Reading the interface of a minibinder against RusA

The target is a RusA family crossover junction endodeoxyribonuclease from Xanthobacter: MTVVLTLLTPPPSLNGAFRNVPGKGRVKTKAYKDWRQDAAWQIKAQRPPRFGETVAISIQVPRSVKADLDNLNKAVLDALQDAGVVANDRQCERVSICRSGVALTTIHITSYVGED

The starting design is a 74-residue helical minibinder: SQKKRDRAAMRKFLLLLGIVIDQGDLDGDELEKVVREFRELAEENGHGKLLKLYEKEFDEFTEEKIREARAAAQ

Folding the sequences together gives this model.
């Protein structure tokens, strides 16, 4: 089973996602928390199934997105978990992320059958 | 300004709803349910005031989509 989801905006850049707080180090900004909340309800609005099984996830981001792909990957996985699509990131057997010609961030989620 | 930010947020809402509508081959009754559920979800996530502010635009968009779906089913 393959599900395709779309996000309206990417998470903020690294500088927009974290800030240094004296005495605490790096903490997530309000902008990141707000994006994460919005992303989760955007996913829910698209009426995805909940995957109880292991999944493979492929993320395509627009070429205009300047943020570090590692940060984008984690942010998308967090949003999927918040939206209830997966219970935790241990369900994600394979995750890939790339920049492409897509207009909006696109997430493909496929049931992973296991090829040991 | 707040008005500019609110208008931009409402345009994003309609874009998202359009994506949801385009994913399915929904008849008018199914579409009414989807619109109702979308509104409820947006309200649960703190967007109720925005929906009230732009209710006319939201209703015009959704009513047109429902009319189109019902016409296509006949």
């Amino acid at each position: 089973m393959t599900v395709v989801l779309t996000l309206l905006t990417p998470p903020p850049s690294l500088n927009g996602a974290f800030r240094n707080v004296p005495g605490k180090g790096r903490v997530k900004t309000k902008a990141y928390k707000d994006w994460r909340q919005d992303a989760a309800w955007q996913i829910k609005a698209q009426r995805p199934p909940r995957f109880g099984e292991t999944v493979a996830i492929s993320i395509q981001v627009p070429r205009s997105v300047k943020a570090d792909l590692d940060n984008l990957n984690k942010a998308v996985l967090d949003a999927l978990q918040d939206a209830g699509v997966v219970a935790n990131d241990r369900q994600c057997e394979r995750v890939s992320i790339c920049r492409s010609g897509v207009a909006l961030t696109t997430i493909h989620i496929t049931s992973y059958v296991g090829e040991d | 300004s707040q008005k500019k930010r609110d208008r931009a947020a409402m345009r994003k809402f309609l874009l998202l709803l359009g994506i949801v509508i385009d994913q399915g081959d929904l008849d008018g009754d199914e579409l009414e349910k989807v619109v109702r559920e979308f509104r409820e979800l947006a309200e649960e996530n703190g967007h109720g005031k925005l929906l009230k502010l732009y209710e006319k635009e939201f209703d015009e968009f959704t009513e047109e989509k429902i009319r189109e779906a019902r016409a296509a089913a006949q």

The target site joins a helix bearing Trp41, Gln42, Lys44, Ala45 and Gln46 to a strand bearing Val4 and Thr6, with Leu8 and Arg47 in nearby loops. All structures and outcomes here are computed predictions, plausible but untested by experiment. Every substitution is made in the binder, starting from the best design so far, called the baseline.

The first design is Q23R+D25N+L26F. Gln23, in helix 1, grazes the target's Val4 and Gln46, while loop residues Asp25 and Leu26 make no lasting contact. Does this variant gain or lose predicted affinity? It gains, and becomes the baseline. Arg23 lies against the target's Val4 and hydrogen-bonds to its backbone, to Thr6 and to Gln46. Phe26 brushes the target's Arg47, and Asn25 stays unengaged. Arginine's reach and hydrogen-bond donors probably help it bridge strand and helix, though this design cannot separate the three substitutions.

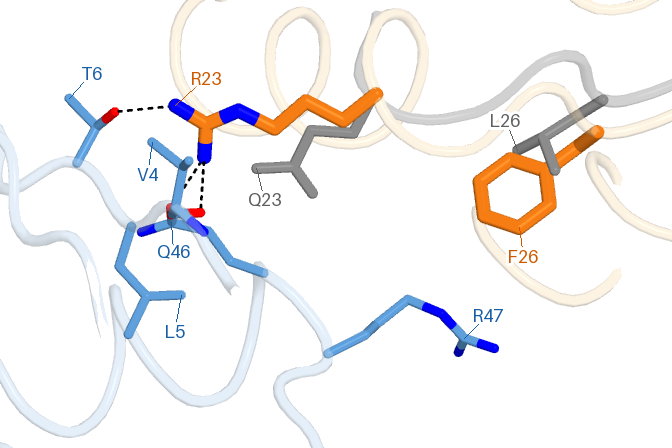
Q23R and L26F near the target's Val4, Thr6, Gln46 and Arg47, with old side chains gray, new ones orange and target residues blue. Each close-up shows one of several predicted models, with close polar atoms joined by dashes; the description keeps to bonds found in a majority of the models.

R23F puts an aromatic ring in place of that bridging arginine. How does it look for binding? Very poor: predicted binding deteriorates sharply, and the binder has no reliable placement. Phenylalanine's side chain cannot form arginine's hydrogen bonds, which suggests that bulk alone is not enough here.

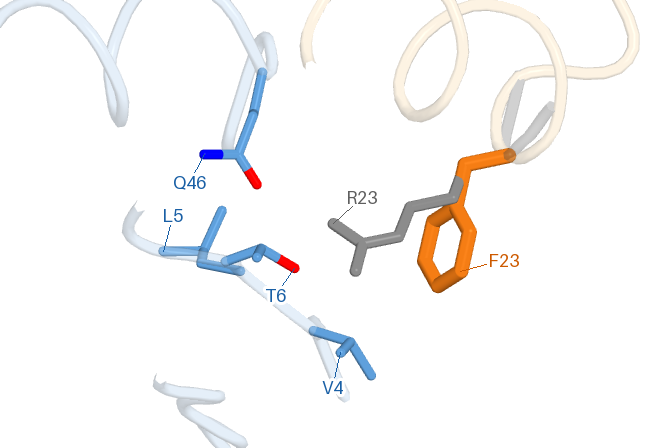
R23F overlaid on the baseline pose, near the target's Val4, Thr6 and Gln46.

K12F+L16Y+L41F introduces three rings. Lys12 skims the target's Leu8 and Thr9, Leu16 rests on its Trp41, Gln42, Ala45 and Gln46, and Leu41 covers its Trp41, Lys44 and Ala45. Tighter or looser binding? Much looser, the model predicts, with no dependable arrangement. The rings may crowd places where leucine already fits.

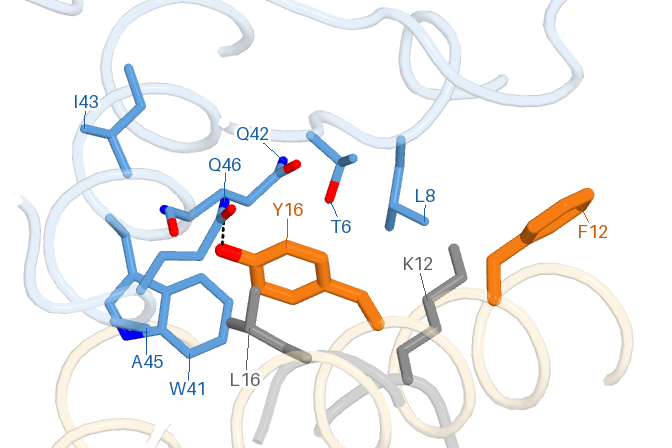
L16Y and K12F with target residues including Leu8, Trp41, Gln42 and Gln46.

F26K replaces the loop phenylalanine that lightly touches the target's Arg47. True or false: this variant and the baseline bind about equally? False; the variant is predicted to bind worse. Lys26 finds no steady partner, Leu15 shifts from the target's Leu8 to Leu104, and Leu41 loses a backbone hydrogen bond to the target's Trp41. A ring can lie against arginine's flat charged group, whereas lysine is probably repelled.

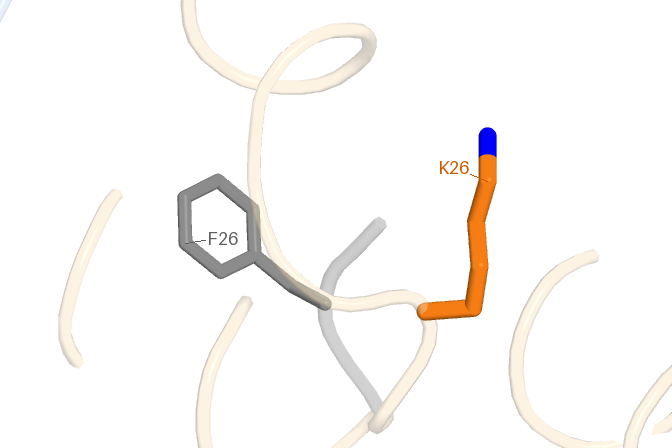
F26K, with the baseline binder overlaid on the new pose and no target residue near enough to draw.

In L15I+R23N+E37K, the outgoing Leu15 sits on the target's Leu8, Arg23 bridges strand and helix, and Glu37, in helix 2, forms a salt bridge with the target's Arg47. Is this change neutral for binding? No, it is predicted to be highly detrimental, leaving the pose uncertain. Asparagine is probably too short to replace arginine, but the other substitutions may share the blame.

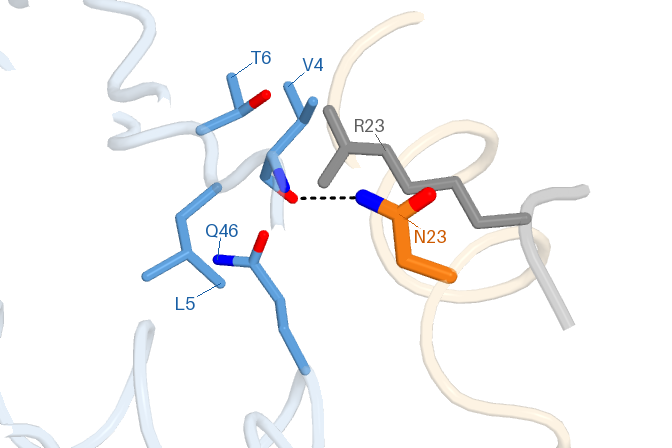
R23N with the target's Val4, Thr6 and Gln46.

F38H alters a helix 2 residue pressed against the target's Trp41 and Ala45. Does the variant gain or lose affinity? It is predicted to lose. His38 only grazes those two residues, and the binder's Leu41 loses its hold on Trp41, although its His47 gains a hydrogen bond there. The smaller, more polar ring likely covers this hydrophobic patch less well.

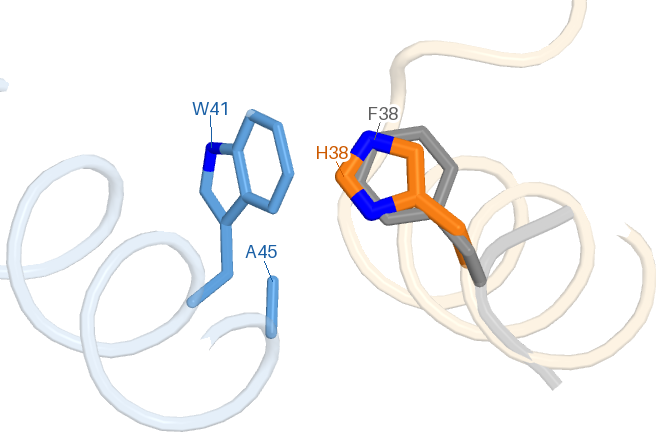
F38H beside the target's Trp41 and Ala45.

L15Y changes the helix 1 leucine that meets the target's Leu8. What is the outlook for binding? Poor: modelled binding falls steeply, and no trustworthy pose emerges. Tyrosine may be too long and rigid for a contact between two leucines.

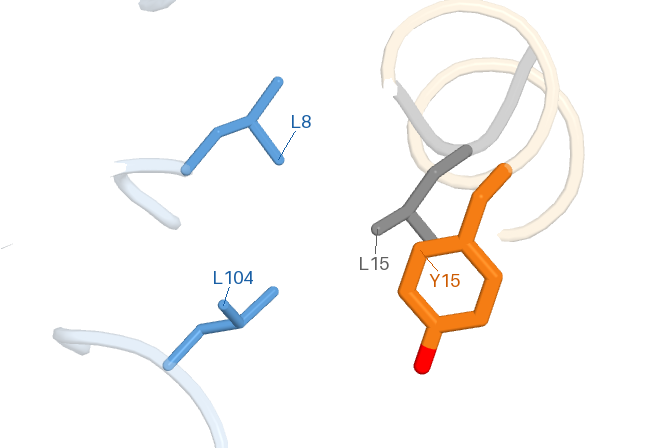
L15Y overlaid on the baseline pose, near the target's Leu8 and Leu104.

E37D+F38L+A42D reworks helix 2, where Glu37 pairs with the target's Arg47, Phe38 covers its Trp41 and Ala45, and Ala42 also meets Trp41. Is binding tighter or looser? Far looser in the prediction, which cannot place the binder with confidence. Burying aspartate's charge against tryptophan is a plausible cost, as is shortening the other two side chains.

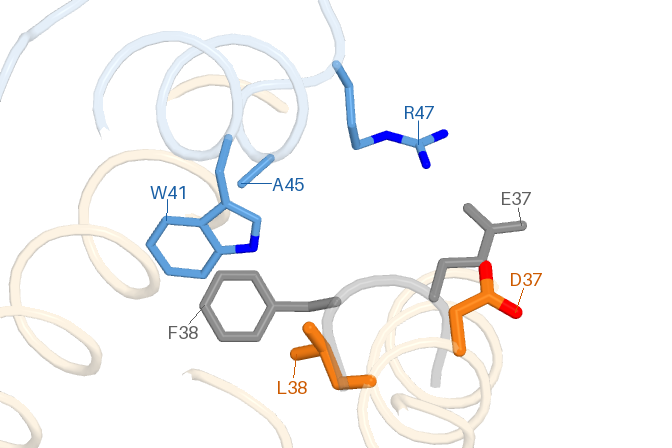
F38L and E37D overlaid on the baseline pose, with the target's Trp41, Ala45 and Arg47.

R23Q+F26A+E43K replaces the bridging arginine, the ring near the target's Arg47, and a helix 2 glutamate with no regular target contact. Is it true that variant and baseline bind about equally? No, the variant is computed to bind worse. Gln23 merely brushes the target's Val4 and Gln46, while Ala26 and Lys43 engage nothing steadily. Val20 gains contact with the target's Ala45, apparently too little to offset the lost hydrogen bonds and ring.

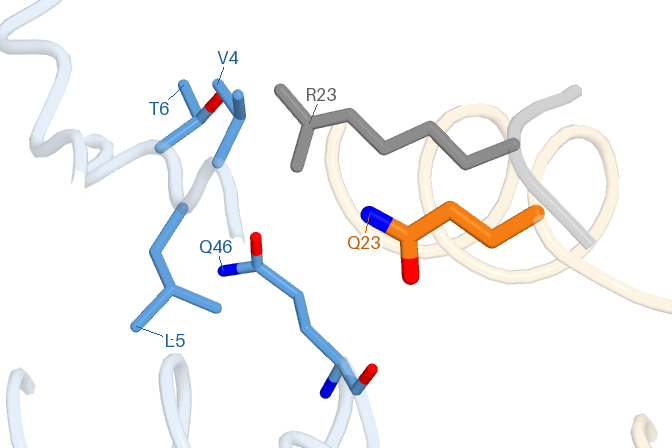
R23Q with the target's Val4, Thr6 and Gln46.

R23N+N45R+H47S changes the same arginine along with Asn45 in helix 2 and His47 in helix 3, both of which lean on the target's Trp41. Is the combination neutral? No, it is strongly detrimental to predicted binding. Arg45 keeps touching Trp41 and adds a salt bridge to the target's Asp38, but Asn23 and Ser47 disengage, and Ala42 leaves Trp41. The new charge pair seems unable to repay these losses.

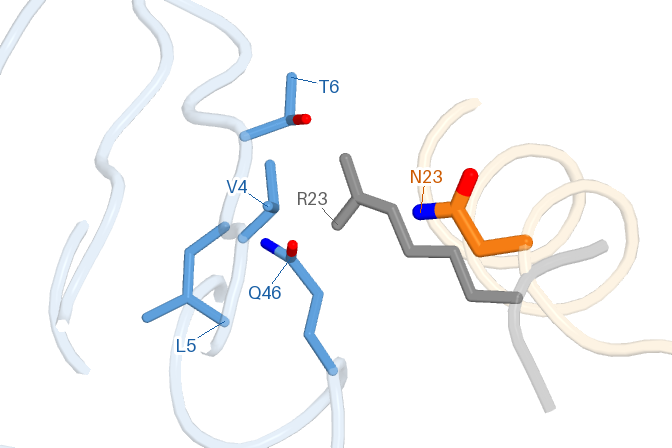
R23N near the target's Val4, Leu5, Thr6 and Gln46.

L16Y now comes alone, at the helix 1 leucine nestled among the target's Trp41, Gln42, Ala45 and Gln46. Is affinity gained or lost? Predicted affinity drops greatly, and the binding geometry becomes unclear. This substitution is therefore damaging without K12F or L41F, probably because the space is too snug for a ring.

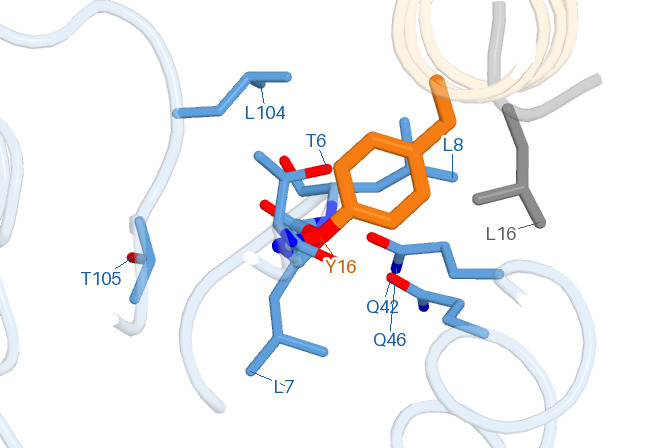
L16Y with target residues including Thr6, Leu8, Gln42, Gln46 and Leu104.

K12A trims the helix 1 lysine that only skims the target's Leu8 and Thr9. How does this look for binding? Very poor: the model expects a large decline and settles on no pose. Such faint contacts do not explain the result.

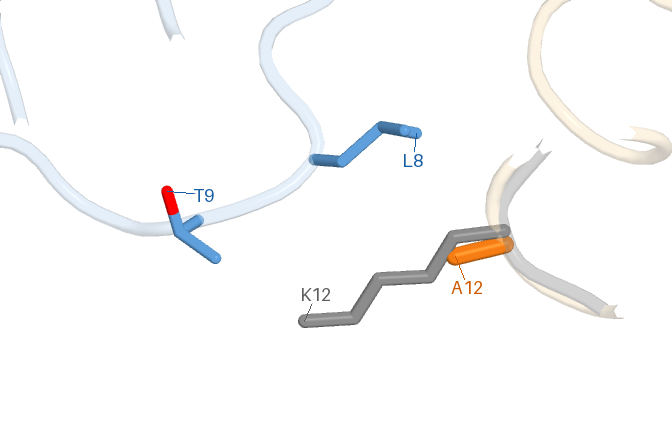
K12A overlaid on the baseline pose, beside the target's Leu8 and Thr9.

F13I swaps a helix 1 ring lying against the target's Trp41 for a smaller, branched side chain. Tighter or looser? Tighter, by prediction, and this design becomes the baseline. Ile13 hardly reaches Trp41, and the binder's Leu41 loses its backbone hydrogen bond to that residue, so the contacts do not account for the gain. Perhaps less bulk lets the neighbouring side chains settle more comfortably.

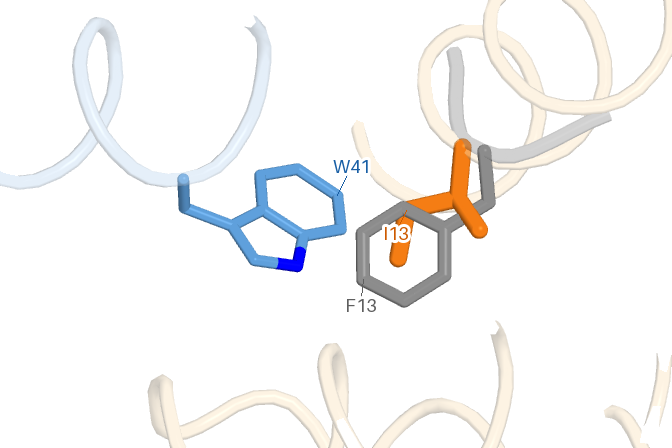
F13I beside the target's Trp41.

E37Q removes the charge from the glutamate paired with the target's Arg47. True or false: this variant and the new baseline bind about equally? True, as modelled, and the baseline keeps Glu37. Gln37 retains only a glancing contact with Arg47. The salt bridge seems to add little, as is common where water competes for both charges.

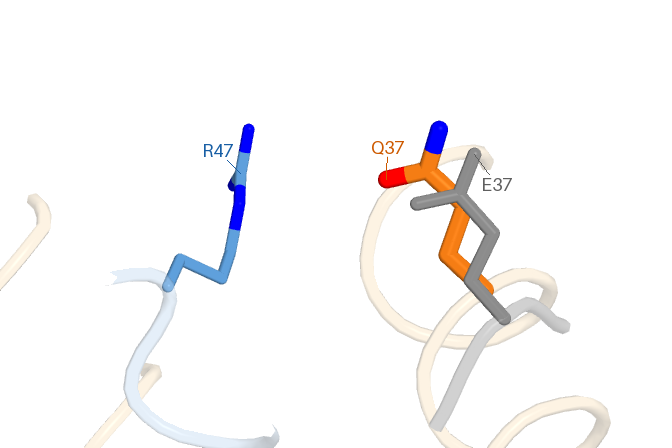
E37Q beside the target's Arg47.

V34W enlarges a helix 2 valine that just reaches the target's Arg47. Is that neutral for binding? No, the predicted harm is large, even though Trp34 now lies against Arg47. The added contact does not explain this; so large a ring may disturb the binder's own packing.

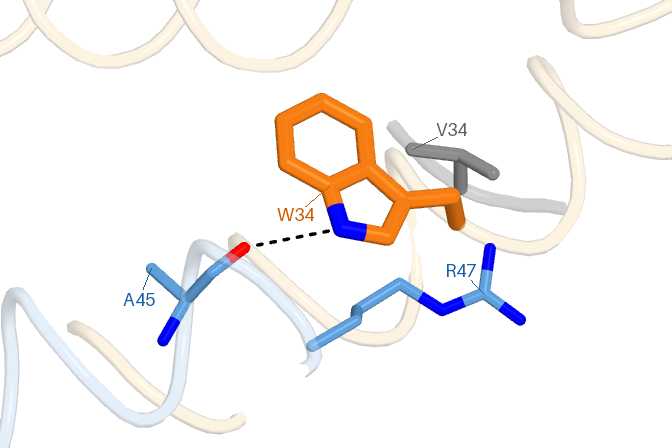
V34W with the target's Ala45 and Arg47.

K12E+L16F+V20L alters helix 1, where Lys12 skims the target's Leu8 and Thr9, Leu16 nestles against its helix, and Val20 meets its Gln46. Does the variant gain or lose affinity? It loses heavily in the model, with no convincing placement. That agrees with the earlier costs of removing Lys12 and placing a ring at position 16, though the effects cannot be separated here.

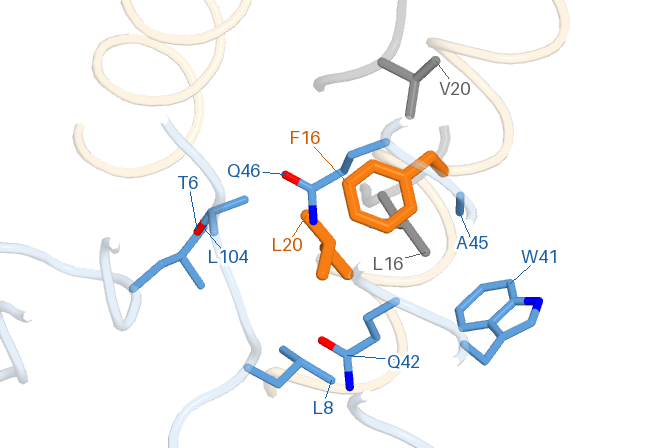
L16F and V20L with target residues including Leu8, Trp41, Gln42, Ala45 and Gln46.

L41Y replaces the helix 2 leucine spanning the target's Trp41, Lys44 and Ala45. How does binding fare? Badly: it is predicted to weaken greatly, and the pose is unresolved. Both designs with a ring here do poorly, which suggests limited room against the target helix.

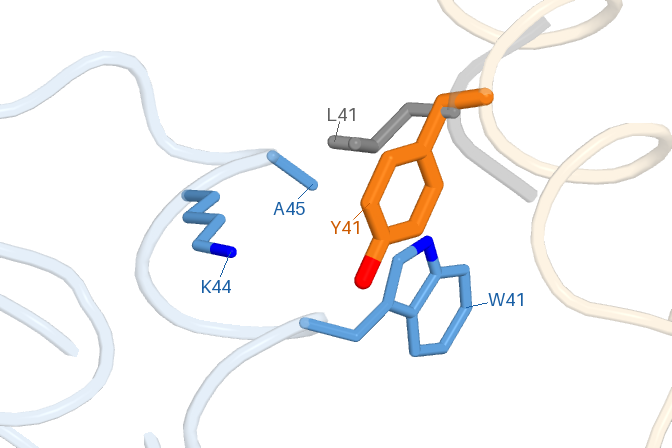
L41Y overlaid on the baseline pose, with the target's Trp41, Lys44 and Ala45.

The best design overall carries F13I+Q23R+D25N+L26F. It has a confidently modelled interface and is predicted to bind far better than the start. Its sequence is: SQKKRDRAAMRKILLLLGIVIDRGNFDGDELEKVVREFRELAEENGHGKLLKLYEKEFDEFTEEKIREARAAAQ

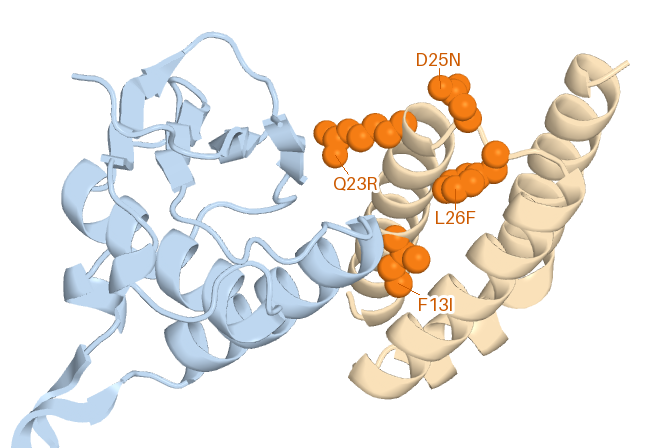
The final complex, with the target pale blue, the binder pale orange and side chains that differ from the start as orange spheres.

The predictions favor a binder that surrounds the target's Trp41 and Ala45 with closely fitted hydrophobic side chains: Leu16, Phe38, Leu41 and Ala42, bordered by Asn45 and His47. Isoleucine is preferred to phenylalanine at position 13. The binder's Leu15, Ile19 and Val20 extend this surface to the target's Leu8, Thr6 and Gln46.

They also favor a long hydrogen-bond donor, Arg23, linking the target's Val4, Thr6 and Gln46, and an aromatic Phe26, which rests on the target's Arg47 in the final design. The binder's Lys12 is worth keeping despite its faint contacts, while position 37 accepts glutamate or glutamine. The predictions argue against aromatic rings at binder positions 15, 16, 23, 34 and 41, histidine at 38 and lysine at 26.